The surface covered by this nanobody lay on a protein adenylyltransferase from Methanocorpusculaceae. It spanned strands carrying both aspartates and hydrophobic side chains, together with neighbouring loops and helices that offered a further mix of charged and nonpolar groups. All the structures and outcomes described here were computed, and none was tested by experiment.

Target sequence: MPNYISIKETVLQKLEENLPEIRERFGIERIGIFGSVSRGEDTPDSDIDILYLFEKGRGGMNDIIPLERYLEEILGRKVDMVSMNYISPLIEPYIREDAIICGSPGAKV

Starting nanobody sequence: QLQLVESGGGLVQAGGSMRLSCAASRNIEGFVVGWHRQAPGKQRELVAKIFQTYATYADSVKGRFTISRDNTKNTVYLQMNSLKVEDTAVYYCAARIFGDAKRYWGQGTQVTVSS

Predicted complex (target, then binder):
Amino acid sequence: MPNYISIKETVLQKLEENLPEIRERFGIERIGIFGSVSRGEDTPDSDIDILYLFEKGRGGMNDIIPLERYLEEILGRKVDMVSMNYISPLIEPYIREDAIICGSPGAKV
Amino acid sequence: QLQLVESGGGLVQAGGSMRLSCAASRNIEGFVVGWHRQAPGKQRELVAKIFQTYATYADSVKGRFTISRDNTKNTVYLQMNSLKVEDTAVYYCAARIFGDAKRYWGQGTQVTVSS
């Protein structure tokens, strides 16, 4: 029976594999997922909710737009980006409940 | 629990401008809000989306369309300049809160660009 399999594990694997480039090329300190993909509840039409934090002195439109395009390329899905610095009360519970952060933030593992 | 009402559509000549509005029934600060369009016989496509100050655009409209929001009015706008006949479509406002798979849709507004 053709059944959809959540992309959670594939997304996490691709983020981890590309984390050095994500950090160095785009100035990312922390990156992760939340929402339906992080819960394994995604559907074929689900966008990937990305949570990110830029290193000090990075960010803005010159970094975020190329990062979004890069992530969509490596993940094969549309992404929706939210900064850890700008979490509204409406989305904070979803992040607190569901977020999965890739690798170690800038520090040695 | 979220209602979206589009307005501002109509007939415009090629090369002209038009501004669409999407009024939300409540605060949309935590939502990704976007404009989609569907031409006759085509699939619905994303035109532009905005969250906070971050906006992205389809390649076909980049440089001609601008999405913006006014959180005090719970309204999102699409300013469409240099309109082309191929921009003719029904334009839908859509909104989704991060973390939730549910997407809310407006009823759509017709934009017709005549040559």

Residues are numbered sequentially along each chain, without an antibody numbering scheme. In the starting model, the binder's CDR3 loop made salt bridges from Arg96 to target Asp49 and Asp80, and from Arg103 to target Asp47, while its Phe98 lay on a patch that included target Phe34, Val82 and Ile91. In CDR2, binder Lys49 paired with target Glu68 and Asp80, and binder Tyr54 rested on the helix bearing target Met61, Ile64 and Glu68. Each trial made substitutions in the best binder so far, called the reference, and was compared with it.

Trial 1 changed glycine 30 to tyrosine in CDR1, and predicted affinity decreased. The glycine had only grazed target Ser88, Leu90 and Ile91. With tyrosine, the binder could not be placed confidently, so there were no new contacts to interpret. Glycine takes little room and permits unusual backbone angles, and either property may have mattered.

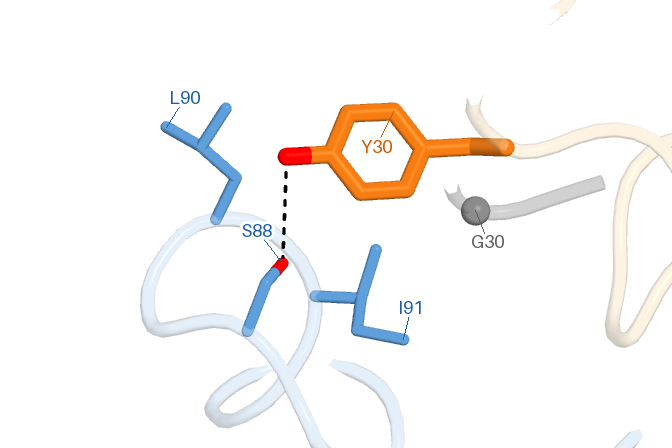
Glycine 30 to tyrosine near target Ser88, Leu90 and Ile91, with the old residue in gray, the new one in orange and target residues in blue. In every panel, a dashed line is a polar contact in that particular model; only those that persist from model to model count as bonds in the text.

Trial 2 changed isoleucine 97 to leucine in CDR3, and predicted affinity increased. Isoleucine had brushed target Leu90, Ile91 and Tyr94, whereas leucine packed against Ile91. Moving the branch one carbon away from the backbone probably improved the hydrophobic fit. Elsewhere, binder Glu29 gained packing with target Ser88, while binder Tyr54 and Asp100 lost theirs with target Glu68 and Tyr94, respectively. This variant became the reference.

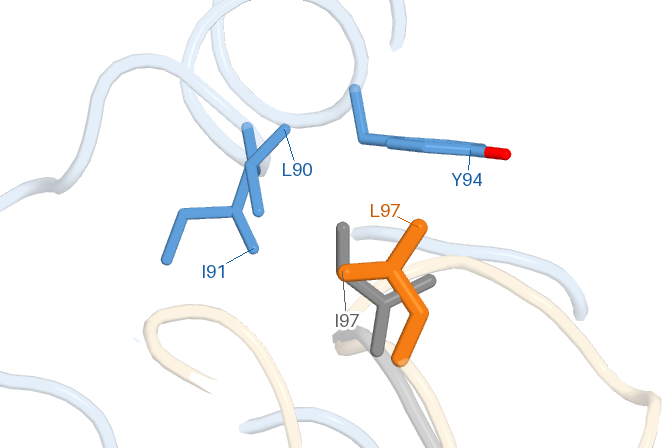
Isoleucine 97 to leucine, with target Leu90, Ile91 and Tyr94.

In trial 3, glycine 30 to arginine was predicted to destabilize the complex greatly. A residue that skimmed target Ser88, Leu90 and Ile91 gave way to a long, positively charged one, and no reliable binding arrangement emerged. Since tyrosine had also fared poorly, the cause was probably more than charge alone.

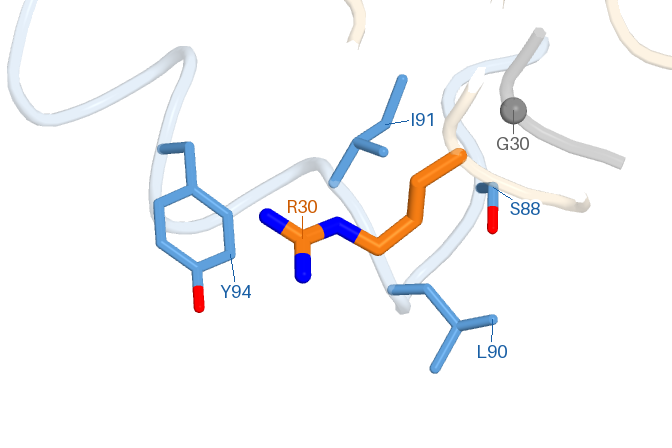
Glycine 30 to arginine, with target Ser88, Leu90, Ile91 and Tyr94.

Trial 4, arginine 96 to asparagine in CDR3, brought a large decrease in predicted affinity. Arginine had bridged target Asp49 and Asp80, a role poorly suited to a short, neutral amide. The variant's placement was uncertain, but leaving these acids without that positive partner was a plausible cause.

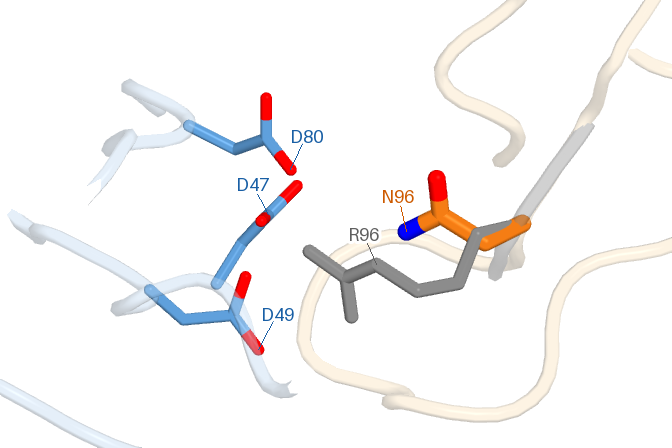
Arginine 96 to asparagine, laid onto the reference pose, with target Asp47, Asp49 and Asp80.

Changing aspartate 100 to serine in CDR3, in trial 5, left predicted affinity about the same. Both short side chains made only glancing contact with target Tyr94, suggesting that the aspartate had contributed little. Binder Tyr54 regained its packing against target Glu68, but the reference was kept.

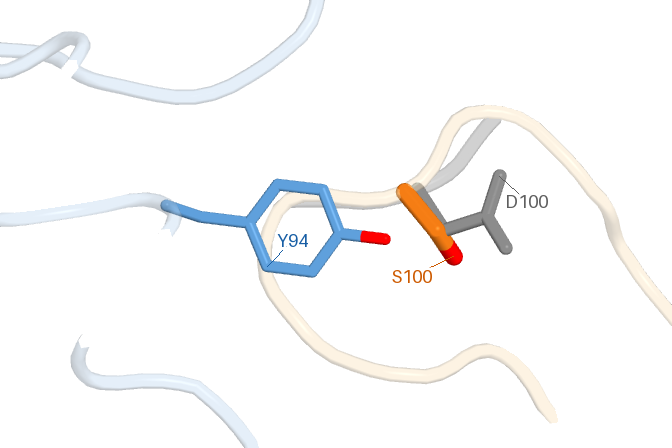
Aspartate 100 to serine, with target Tyr94.

Trial 6 changed glycine 30 to glutamate, which was predicted to destabilize the complex. Unlike glycine, glutamate hydrogen bonded to target Ser88 and lay against Ser88 and Leu90, and binder Leu97 also reached target Leu90. However, binder Glu29 lost its packing with target Ser88, and the backbone of binder Gly99 lost its hydrogen bond to target Arg39. The local gains apparently came at the expense of the surrounding loops.

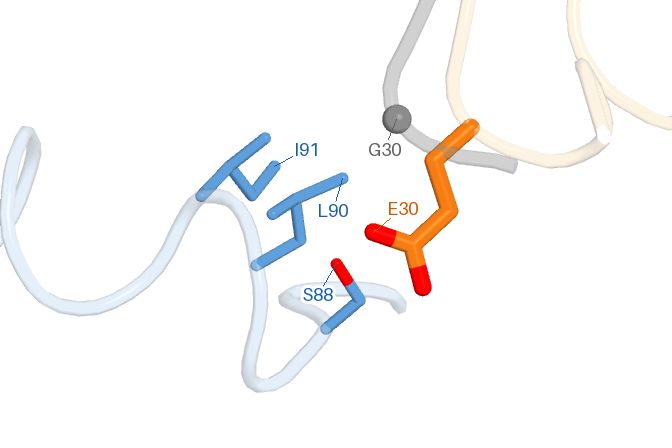
Glycine 30 to glutamate, with target Ser88, Leu90 and Ile91.

With phenylalanine 98 to arginine in CDR3, in trial 7, predicted affinity decreased sharply. The ring had contacted target Phe34, Asp49, Asp80, Met81, Val82 and Ile91, and its replacement gave no dependable model of the complex. Despite the aspartates, much of this patch was nonpolar, so burying a charge there was probably costly.

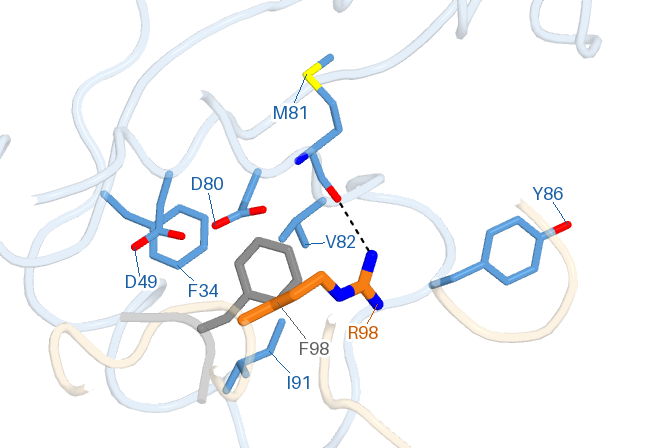
Phenylalanine 98 to arginine, with target residues including Phe34, Asp49, Asp80, Val82 and Ile91.

Trial 8 changed arginine 26 to serine in CDR1, with no appreciable effect on predicted affinity. Neither residue made a lasting contact with the target, which probably explained why this charge was dispensable. The substitution was not kept.

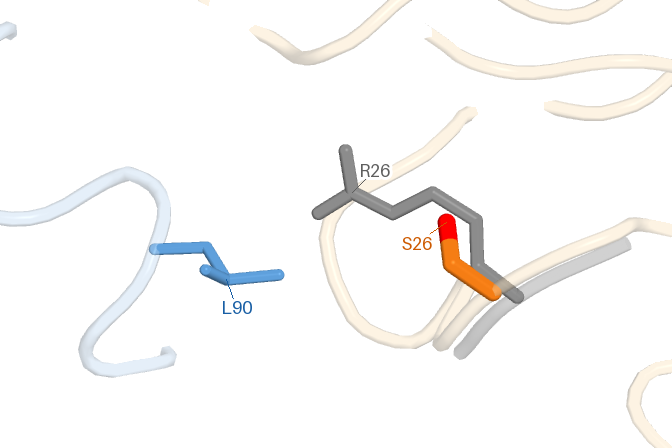
Arginine 26 to serine, with target Leu90.

In trial 9, arginine 96 to phenylalanine was predicted to destabilize the complex severely. The variant had no trustworthy placement, and its ring could not reproduce the salt bridges to target Asp49 and Asp80. Bulk seemed no better a replacement for positive charge than asparagine's polarity had been.

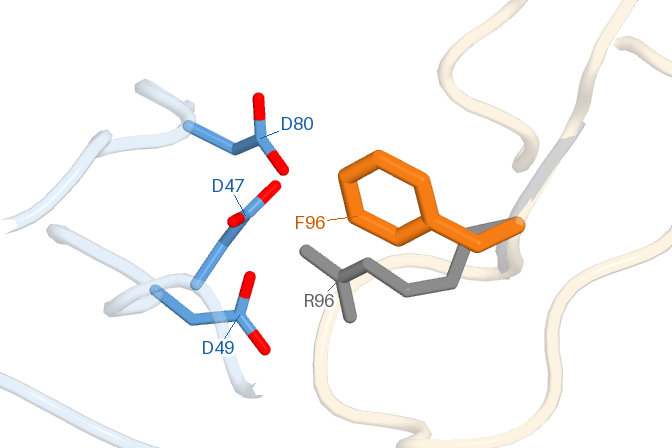
Arginine 96 to phenylalanine, laid onto the reference pose, with target Asp47, Asp49 and Asp80.

Trial 10 combined arginine 26 to lysine with arginine 96 to leucine, and predicted affinity decreased greatly. The binding geometry was unresolved, and neither substitution was tested alone. Still, position 26 had no steady target partner and had tolerated serine, so losing the bridges from position 96 to target Asp49 and Asp80 was the likelier cause.

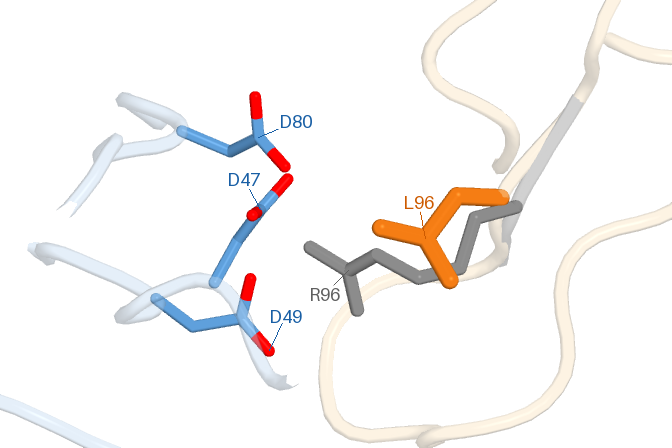
Arginine 96 to leucine, laid onto the reference pose, with target Asp47, Asp49 and Asp80.

Trial 11 changed aspartate 100 to glutamate, which was predicted to stabilize the complex. Where aspartate had scarcely reached target Tyr94, glutamate packed against it and formed a hydrogen bond. The charge was unchanged, so the extra methylene probably supplied the reach that aspartate and serine lacked. Glu100 joined Leu97 in the new reference.

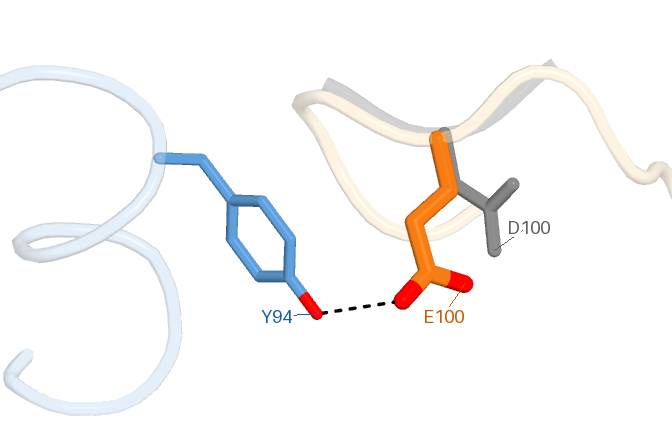
Aspartate 100 to glutamate, with target Tyr94.

Trial 12 paired valine 32 to lysine in CDR1 with tyrosine 54 to serine in CDR2, producing a large decrease in predicted affinity. Valine had rested against target Asp80, and tyrosine against target Met61 and Ile64, but the variant could not be positioned with confidence. Serine may have left the helix uncovered, or lysine may have been too long despite the nearby acid. The trial could not separate these possibilities.

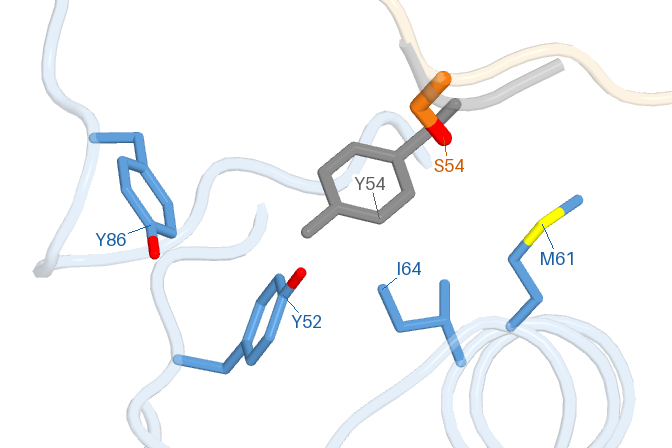
Tyrosine 54 to serine, with target Tyr52, Met61, Ile64 and Tyr86.

In trial 13, glycine 30 to isoleucine and phenylalanine 98 to tyrosine together decreased predicted affinity. Binder Ile30 settled against target Leu90. Binder Tyr98 kept the ring's contacts with target Phe34, Asp80 and Val82 but lost those with Asp49, Met81 and Ile91, and binder Glu100 lost its hold on target Tyr94. The added hydroxyl may have shifted CDR3, although the other replacements of Gly30 had been unfavorable on their own.

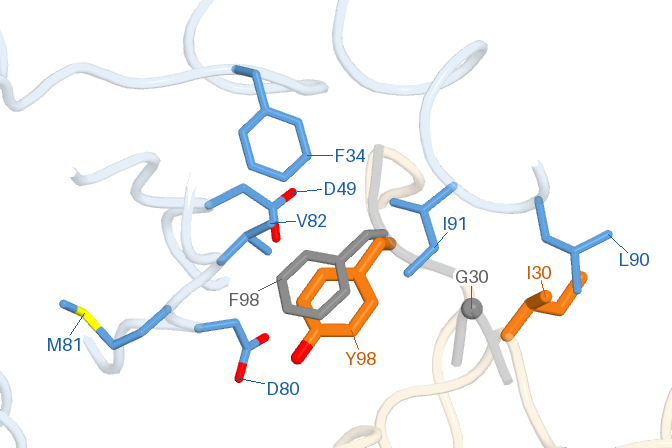
Phenylalanine 98 to tyrosine and glycine 30 to isoleucine, with target residues including Phe34, Asp80, Val82 and Leu90.

Trial 14 combined threonine 56 to serine in CDR2 with phenylalanine 98 to isoleucine, and predicted affinity increased greatly. Serine, like threonine, only brushed target Glu68. Isoleucine retained packing with target Phe34, Asp49, Asp80, Val82 and Ile91 while giving up Met81. These contacts did not explain so large a gain. A smaller, branched hydrophobe may have fitted more comfortably, but neither substitution was isolated. Both were carried into the new reference.

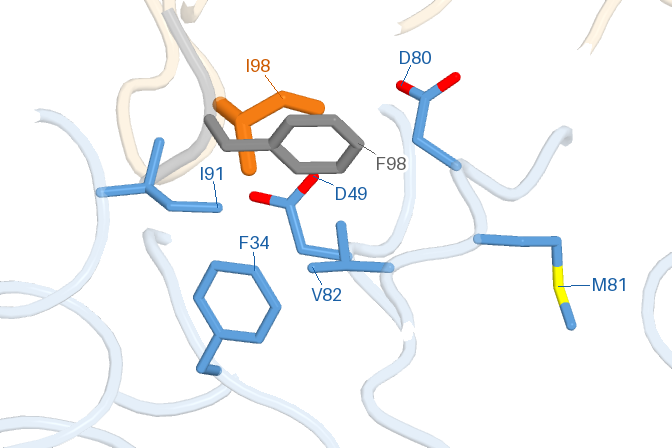
Phenylalanine 98 to isoleucine, with target Phe34, Asp49, Asp80, Met81, Val82 and Ile91.

Tyrosine 54 to tryptophan and glutamate 100 to methionine, made together in trial 15, were predicted to destabilize the complex. In the reference, binder Tyr54 lay along target Met61, Ile64, Ile65 and Glu68 and hydrogen bonded to Glu68, whereas tryptophan kept only Met61 and Ile64. Methionine still packed against target Tyr94 but made no hydrogen bond. Either loss could have outweighed a new backbone hydrogen bond between binder Gly99 and target Ser36.

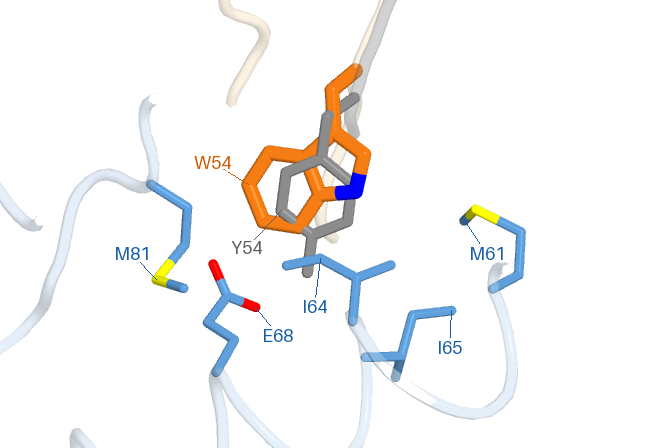
Tyrosine 54 to tryptophan, with target Met61, Ile64, Ile65, Glu68 and Met81.

Trial 16 changed phenylalanine 51 to tryptophan in CDR2 and arginine 103 to asparagine in CDR3, and predicted affinity decreased steeply. Tryptophan kept the contact with target Val82 and added Ile91, but asparagine lost the salt bridge to target Asp47 and found no steady partner. Also lost were binder Leu46's packing with target Lys78, binder Lys49's salt bridge to target Glu68, and binder Gln52's hydrogen bond to the backbone of target Tyr86, suggesting a wider disturbance.

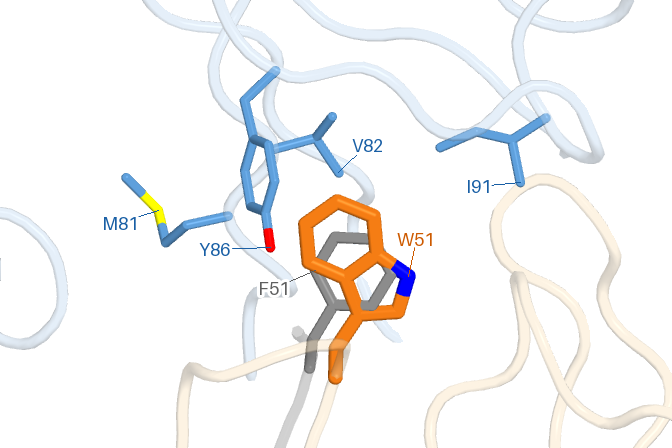
Phenylalanine 51 to tryptophan, with target Met81, Val82, Tyr86 and Ile91.

Trial 17 changed phenylalanine 51 to tryptophan alone, and predicted affinity decreased, though less severely. The larger ring again reached target Ile91 as well as Val82, so the contacts offered no clear reason for the decline. Comparison with trial 16 suggested that removing binder Arg103 had carried a further cost, at least alongside tryptophan.

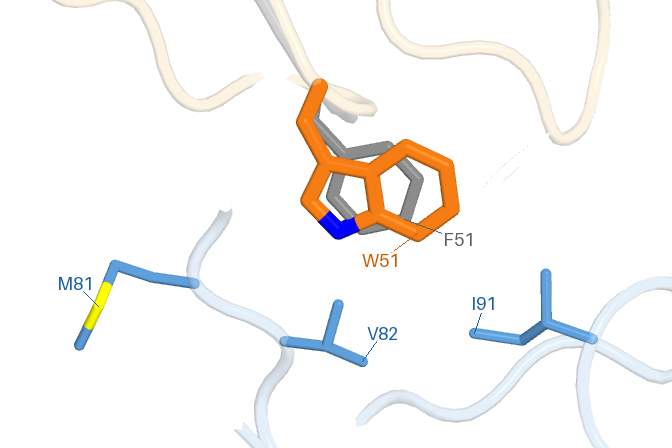
Phenylalanine 51 to tryptophan, with target Met81, Val82 and Ile91.

In trial 18, glutamine 52 to isoleucine in CDR2 and glycine 99 to serine in CDR3 left predicted affinity essentially unchanged. Isoleucine gave up the hydrogen bond to the backbone of target Tyr86 and merely skimmed Tyr86 and Ile91. Serine kept glycine's backbone hydrogen bonds to target Arg39 and Asp49, and added packing with Phe34 and Tyr94, a backbone bond with Ser36 and a side-chain bond to Arg39. Binder Phe51 also reached target Ile91, but binder Ile98 lost target Asp80, and binder Glu100 lost target Tyr94. Gains and losses apparently cancelled, and the reference stood.

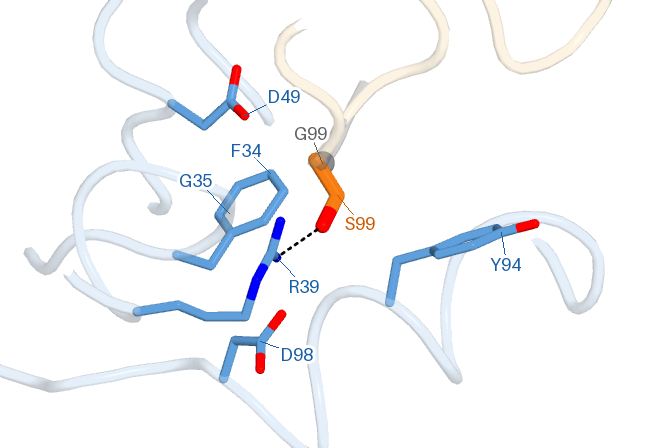
Glycine 99 to serine, with target residues including Phe34, Arg39, Asp49 and Tyr94.

The best design overall came from trial 14. It carried threonine 56 to serine, isoleucine 97 to leucine, phenylalanine 98 to isoleucine and aspartate 100 to glutamate. Its predicted affinity was far higher than that of the start, and its interface was modelled with moderate confidence.

Final nanobody sequence: QLQLVESGGGLVQAGGSMRLSCAASRNIEGFVVGWHRQAPGKQRELVAKIFQTYASYADSVKGRFTISRDNTKNTVYLQMNSLKVEDTAVYYCAARLIGEAKRYWGQGTQVTVSS

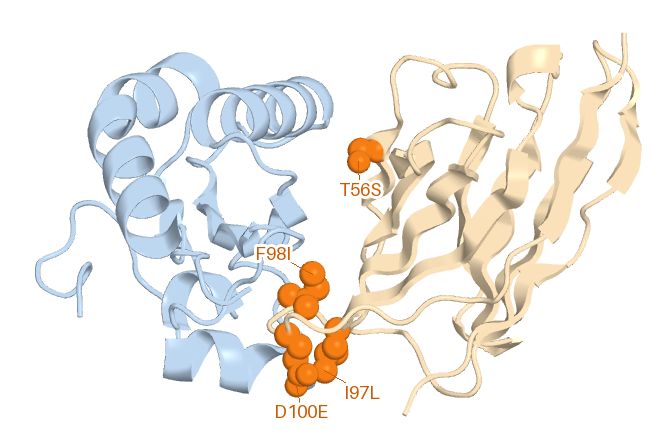
The whole final complex, with the target in pale blue, the binder in pale orange and the side chains that differ from the start as orange spheres.

Against this target, the predictions favored positive side chains facing the acidic residues. The clearest case was binder Arg96 at target Asp49 and Asp80, with less direct support for binder Arg103 at target Asp47. Binder Lys49 bridged target Glu68 and Asp80 but was never varied.

For packing, they favored moderately sized hydrophobic residues on the binder: Phe51 against target Val82, Leu97 beside the helix bearing target Ile91 and Tyr94, and Ile98, tested only with Ser56, among target Phe34, Val82 and Ile91. Binder position 100 did best with glutamate, long enough to hydrogen bond to target Tyr94. The best design also kept Tyr54, which both packed and hydrogen bonded at the helix bearing target Glu68, along with Val32 against target Asp80 and a small residue at 99 whose backbone met target Arg39 and Asp49.

The predictions argued against replacing binder Gly30 with a large or charged residue, neutralizing position 96, putting arginine at 98 or enlarging position 51 to tryptophan. At positions 30 and 51, they favored the smaller residue even when a larger one touched more of the target.